The target is a bacterial protein containing a DUF4160 domain. The site considered here is made of loops together with parts of helices and a strand, and it presents a mix of aromatic, aliphatic and polar side chains.

Target sequence: MGKVESFNLDGLDLFFNSHDHWPPHFHVRKPGQWEIRVFFLLCNQENGLNFQVKWPANAKISSKEKKQILDHVLANRSTLLIEWEAKVCTWEN

The binder is a 115-residue nanobody, which starts as: QLQLVESGGGLVQAGGSMRLSCAASRNTDNMVVGWHRQAPGKQRELVAKIFGDLTRYADSVKGRFTISRDNTKNTVYLQMNSLKVEDTAVYYCAAEDPDTDDEYWGQGTQVTVSS

Predicted structure:
Amino acid sequence: MGKVESFNLDGLDLFFNSHDHWPPHFHVRKPGQWEIRVFFLLCNQENGLNFQVKWPANAKISSKEKKQILDHVLANRSTLLIEWEAKVCTWEN
Amino acid sequence: QLQLVESGGGLVQAGGSMRLSCAASRNTDNMVVGWHRQAPGKQRELVAKIFGDLTRYADSVKGRFTISRDNTKNTVYLQMNSLKVEDTAVYYCAAEDPDTDDEYWGQGTQVTVSS
Repeated sequence: MGKVESFNLDGLDLFFNSHDHWPPHFHVRKPGQWEIRVFFLLCNQENGLNFQVKWPANAKISSKEKKQILDHVLANRSTLLIEWEAKVCTWEN
Repeated sequence: QLQLVESGGGLVQAGGSMRLSCAASRNTDNMVVGWHRQAPGKQRELVAKIFGDLTRYADSVKGRFTISRDNTKNTVYLQMNSLKVEDTAVYYCAAEDPDTDDEYWGQGTQVTVSS
């Protein structure tokens, strides 16, 4: 498990799993509350944060949290992809 | 719920070119779309994949094959250049939805490269 170094958000853990698959994504965990996968190549201003809840099924990610994550993703997209390529092994290779 | 139809296969001489098309029944922008191939007696292998603007290729086809997408036509292409006899296979289009893990497969199109 590798820490995302492109940016930080207070109170949230940002990381890659070395066993993750395509499409490129990173994990955001609010300790004890929820974890999501963020598909940062699909995020944009029009449609917002593109994510999948990992746990719990009824996770409550606030609108403020979604906007904070989105703004940092859009500002750091290319460095996130570079980190993902360096830290995540794809099973097809 | 999603249908994929491959076209463009056929017989071609070694060194030639061919373009395969994968027409989808709906938009696949948020999916991982890939071309796979299966030669007689071999396991099916991923040849190329595309997600957003990101592409990846098997080492055996890098520099010869190009995957691309036309979202106005819901179609993904595989441009195959400098074809070799070992490229002979049935080529399949597949799409995977990362949100649901659903996979969708076409029926395949035969590509035969003659020497």

Numbering runs sequentially along each chain and follows no antibody scheme. All structures and binding effects here are computed predictions, and none is an experimental finding. Each trial makes one swap in the current lead, the best design so far.

Trial 1 is Lys49Trp, in the binder's CDR2. The starting design cannot be placed reliably on the target, so Lys49 has no assignable partners. The swap is predicted to hurt binding. The variant has no dependable placement either, which leaves no contacts to explain the loss.

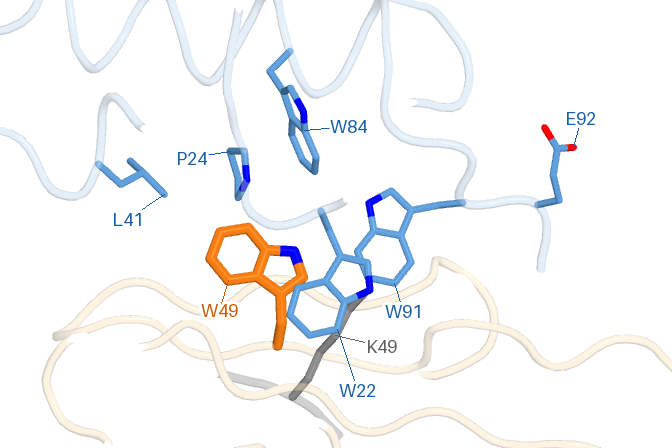
Lys49Trp, with the old side chain gray, the new one orange and target residues, including Trp22, Pro24 and Leu41, blue. Here and below, any dashes link polar atoms that lie close in one sampled model; the text counts only contacts that most of the models share.

Trial 2 puts Lys49Met into the same unplaced starting design. The modelled interface is about as good as the current lead's, so the swap is not kept. Met49 does rest against target Trp22, a reasonable partner for a flexible nonpolar chain, but that contact brings no clear advantage.

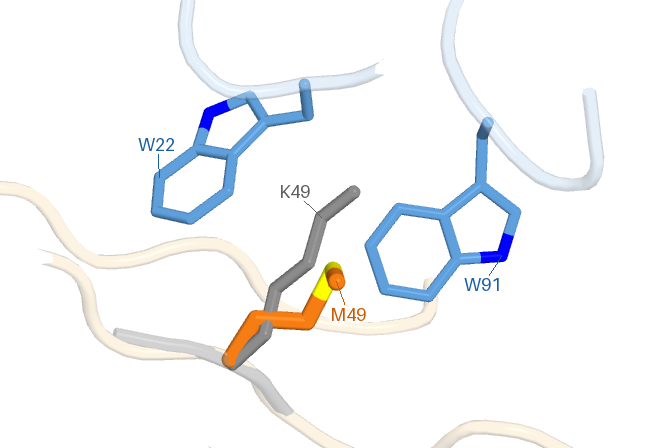
Lys49Met near target Trp22 and Trp91, with the old binder laid onto the new pose.

Trial 3 is Arg56Trp, further along CDR2, where the arginine's partners are likewise unknown. The predicted outcome for engagement of the target is a loss. The binder still finds no settled position, so the structure offers no reason.

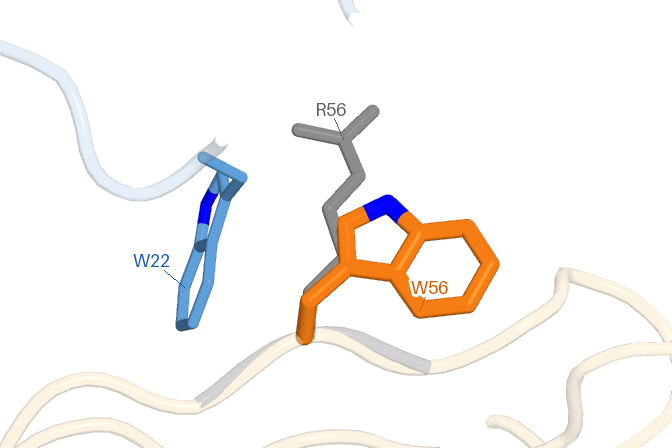
Arg56Trp and target Trp22, with the old binder superimposed on the new pose.

Trial 4 is Phe51Val, replacing a CDR2 aromatic that has no defined contacts. It boosts predicted binding by a large margin, and this variant becomes the current lead. The nanobody now adopts a well-defined pose, with Val51 nestled against target Trp22, Pro23, Leu41 and Leu42. A compact, branched side chain probably fits this nonpolar patch where a phenyl ring is too bulky.

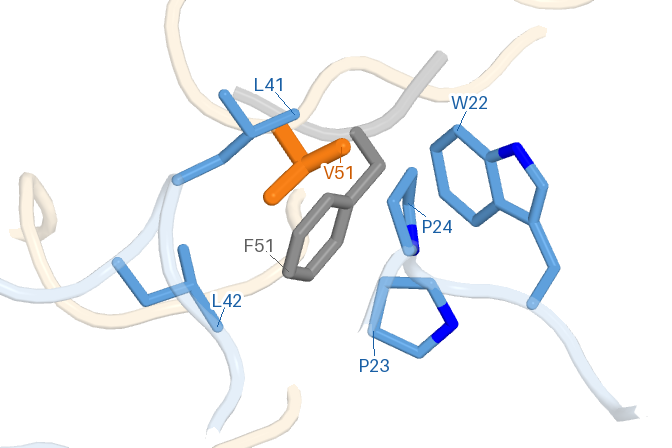
Phe51Val among target Trp22, Pro23, Pro24, Leu41 and Leu42.

Trial 5 repeats Lys49Trp, now in a lead where Lys49 lies against target Trp22. By computation, this looks like a severe downgrade. The defined pose disappears. Lysine's slender chain can lie along an aromatic ring, and a rigid indole may simply not fit in the same space.

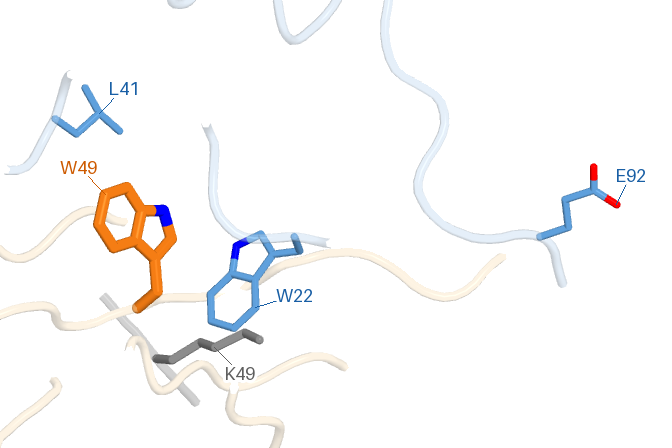
Lys49Trp with target Trp22, Leu41 and Glu92.

Trial 6 moves to CDR1 with Asp29Met. The aspartate only grazes target Leu42 and Asn44. The variant's predicted binding parallels that of the current lead, which stays. Met29 brushes the same residues and target Leu41, apparently too lightly for its nonpolar surface to count.

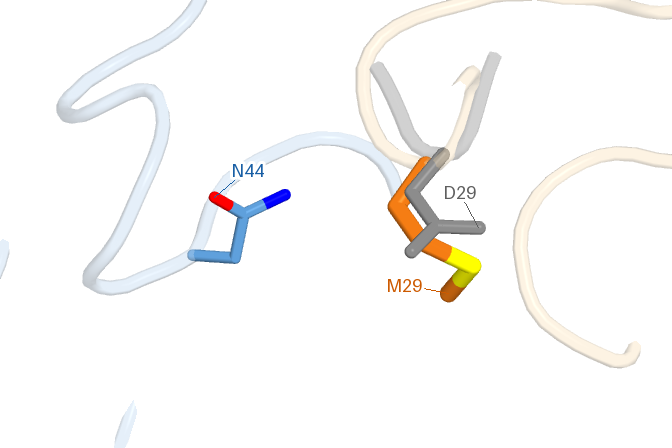
Asp29Met beside target Asn44.

Trial 7 is Asp101Leu, in CDR3, where the aspartate forms a hydrogen bond with target Gln52. The swap is expected to hurt binding badly. The nanobody can no longer be positioned with confidence. Leucine is similar in size but its side chain cannot accept a hydrogen bond, which suggests that the polar link helps hold CDR3 in place.

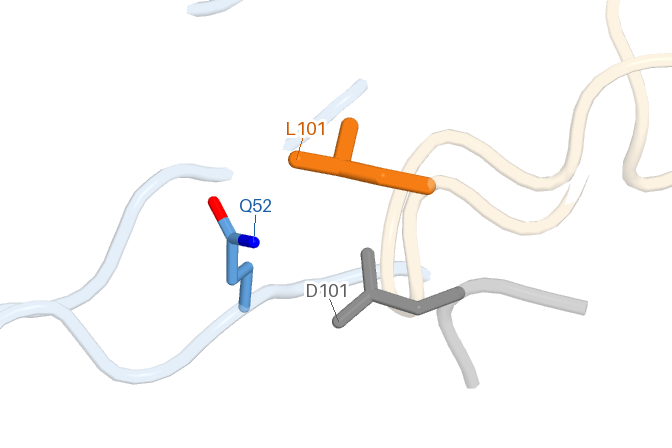
Asp101Leu beside target Gln52.

Trial 8 is Asp99Val, also in CDR3. Asp99 makes only glancing contact with target Leu49, Asn50 and Phe51. The modelled interface is better than the current lead's, and the swap is carried forward alongside Phe51Val. Val99 presses against target Phe39 and Phe51, and its backbone hydrogen-bonds to target Gln52. Binder Pro98 also gains contact with target Pro23.

There are costs: binder Asn30 and Asp97 lose their hydrogen bonds to target Asn50, and binder Val51 leaves target Leu41. The new contacts seem to outweigh these, plausibly because aromatic rings suit a nonpolar neighbor better than a carboxylate. Compare this with Asp101: two nearby aspartates can play quite different roles.

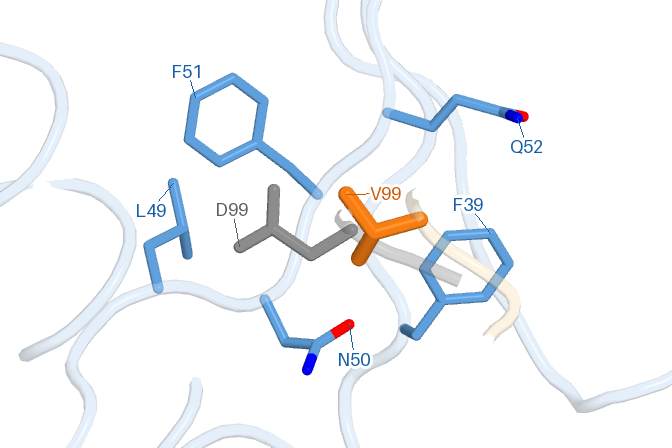
Asp99Val with target Phe39, Leu49, Asn50, Phe51 and Gln52.

Trial 9 is Pro98Ser. This CDR3 proline sits against target Pro23, Phe39 and Leu42, with a backbone hydrogen bond to target Gln52. The computed outcome is a loss of engagement. Ser98 keeps the Phe39 contact and the backbone bond and adds a hydrogen bond to target Asn50, but gives up Pro23 and Leu42. Elsewhere, binder Val99 loses target Phe39, while binder Val51 regains target Leu41. The added hydrogen bond apparently cannot replace the packing of the proline ring.

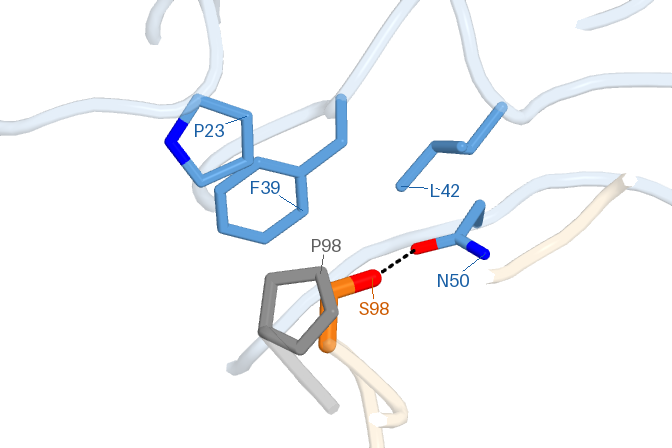
Pro98Ser with target Pro23, Phe39, Leu42 and Asn50.

Trial 10 is Asp29Ala, at a CDR1 residue that now just skims target Leu42. It leaves predicted binding essentially as it was, and the lead keeps its aspartate. Ala29 skims the same leucine, consistent with a position on the rim of the interface.

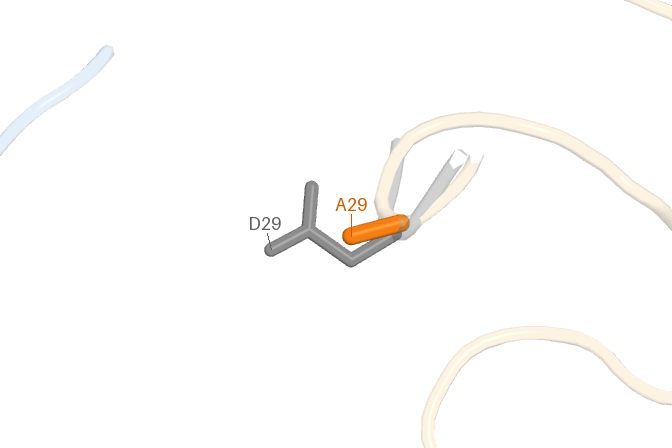
Asp29Ala, with no target residue close enough to be drawn.

Trial 11 is Val99Asn, replacing the CDR3 valine that meets target Phe39 and Phe51 and bonds through its backbone to target Gln52. In the prediction, this looks like a downgrade. Asn99 has only faint contact with target Asn50, Phe51 and Gln52. Binder Asn30 recovers its backbone bond to target Asn50, and binder Val51 its contact with target Leu41, but these do not compensate. Aspartate and asparagine both trail valine, so the benefit likely comes from nonpolar packing more than from removing a charge.

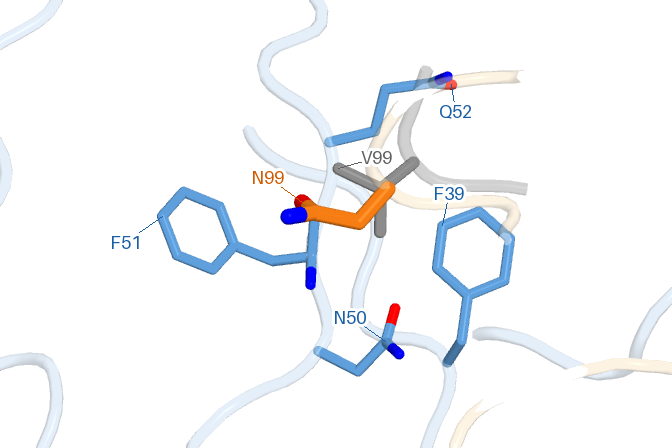
Val99Asn with target Phe39, Asn50, Phe51 and Gln52.

Trial 12 is Lys49Ala, shortening the CDR2 side chain that leans on target Trp22. The variant is predicted to underperform the current lead. Ala49 still reaches Trp22, and binder Val51 picks up target Leu41, but binder Val99 slips off target Phe39. With tryptophan also worse, and methionine neutral in the starting design, position 49 appears to prefer a long, flexible chain.

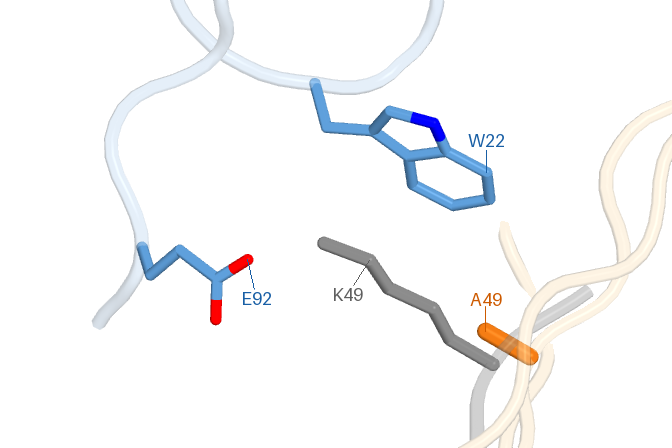
Lys49Ala with target Trp22 and Glu92.

Trial 13 is Gly52Trp, at a CDR2 glycine barely within reach of target Leu41 and Leu42. The swap hurts modelled binding. Trp52 lies against target Leu41 and Arg77, but binder Val51 trades target Pro23 for Leu41, and binder Val99 loses target Phe39. The large ring may shift the binder, buying local contact at the expense of the fit elsewhere.

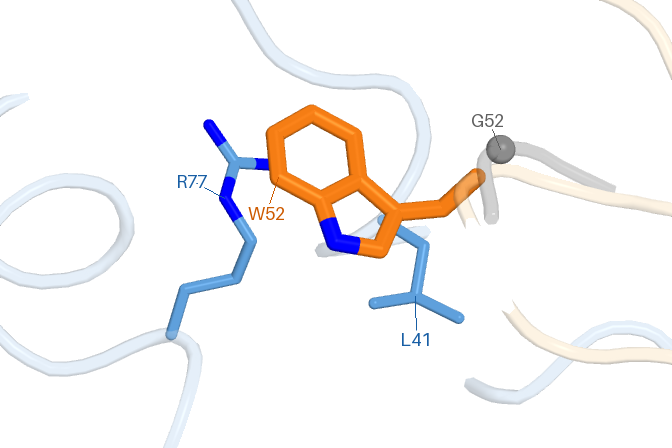
Gly52Trp beside target Leu41 and Arg77.

Trial 14 is Asp29Tyr, again replacing the CDR1 aspartate that grazes target Leu42. The computed interface is roughly equal to the current lead's, and the swap is set aside. Despite its size, Tyr29 also does no more than graze Leu42, so the ring probably finds little to pack against.

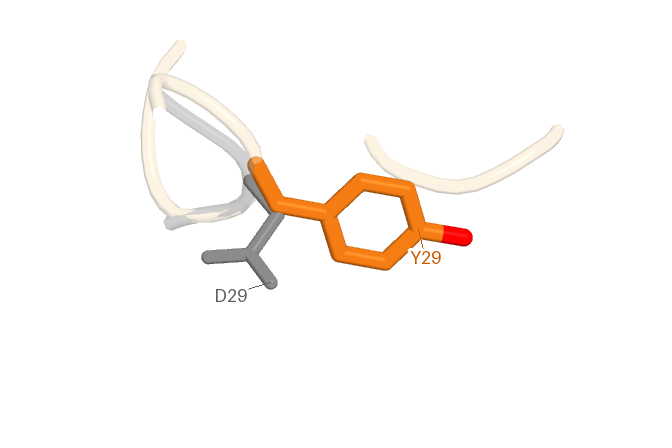
Asp29Tyr, with no target residue near enough to show.

Trial 15 is Ile50Tyr, in CDR2, where the isoleucine has marginal contact with target Trp22. The predicted outcome is improved engagement, and Tyr50 joins Val51 and Val99 in the current lead. The tyrosine's contact with Trp22 is just as marginal, so the contacts do not explain the gain. An effect on the shape of CDR2 is possible, but that is conjecture.

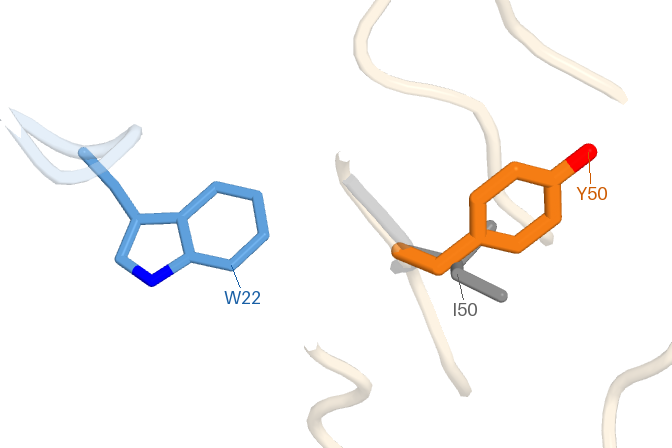
Ile50Tyr near target Trp22.

Trial 16 retries Asp29Ala in the lead that carries Tyr50, where Asp29 still brushes target Leu42. The swap reduces predicted binding. Ala29 keeps the same light touch, so nothing in the contacts accounts for the drop. The same swap is neutral in trial 10, a reminder that a result in one background need not transfer to another.

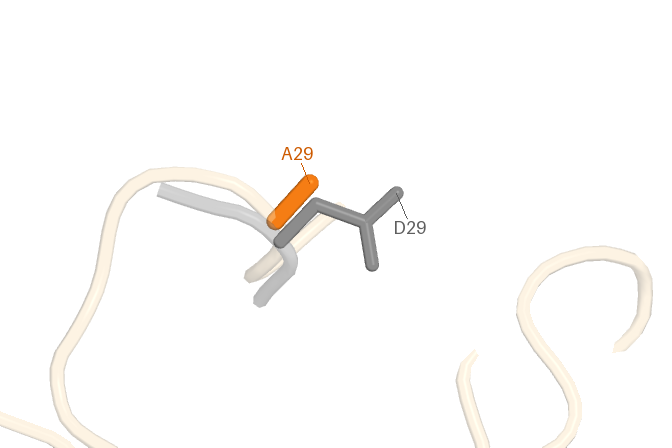
Asp29Ala, with no target residue within drawing distance.

Trial 17 is Pro98Gly, at the CDR3 proline that fits against target Pro23, Phe39 and Leu42 and bonds through its backbone to target Gln52. By computation, this is a major downgrade. No reliable pose remains. Glycine removes the packing surface and frees the backbone more than serine does, which may explain its heavier cost.

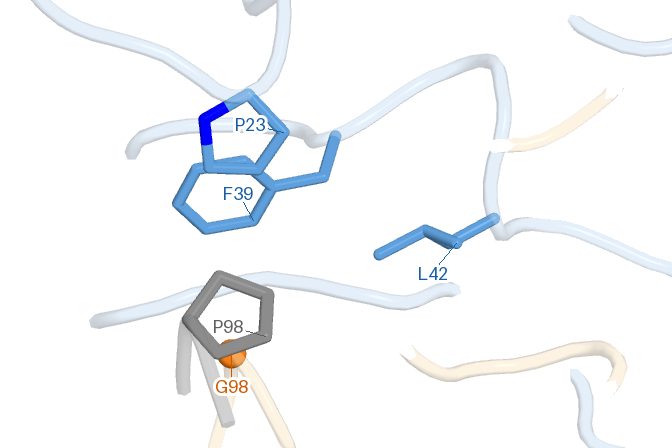
Pro98Gly with target Pro23, Phe39 and Leu42.

The best design overall is Ile50Tyr/Phe51Val/Asp99Val. It has a confidently modelled interface and is predicted to bind far better than the start.

Final sequence: QLQLVESGGGLVQAGGSMRLSCAASRNTDNMVVGWHRQAPGKQRELVAKYVGDLTRYADSVKGRFTISRDNTKNTVYLQMNSLKVEDTAVYYCAAEDPVTDDEYWGQGTQVTVSS

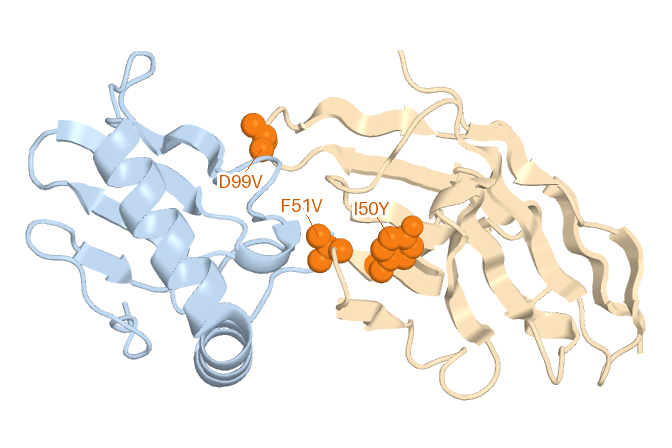
The whole final complex, with the target pale blue, the binder pale orange and the side chains that differ from the start as orange spheres.

What, then, does this target want? The predictions favor close nonpolar packing around target Trp22 and Pro23. Binder Val32 and Val51 meet both residues, and Val51 also reaches target Leu42. Binder Lys49 lies on Trp22, while Leu54 covers target Trp22, Pro24, Leu41 and Leu81. Position 51 does best with a compact nonpolar side chain, and position 49 with a long, flexible one. Tyrosine is preferred to isoleucine at 50, for unclear reasons. Val32 and Leu54 are never varied, so their roles rest on modelled contacts alone.

In CDR3, the predictions favor proline at 98 and a small nonpolar residue at 99, both against target Phe39. Their backbones hydrogen-bond to target Gln52, as does binder Asp101, where a hydrogen-bonding side chain seems necessary. They disfavor bulky aromatics at binder positions 49, 51 and 52, serine or glycine at 98, aspartate or asparagine at 99, and leucine at 101. At position 29, on the rim, none of the replacements tried improves on aspartate.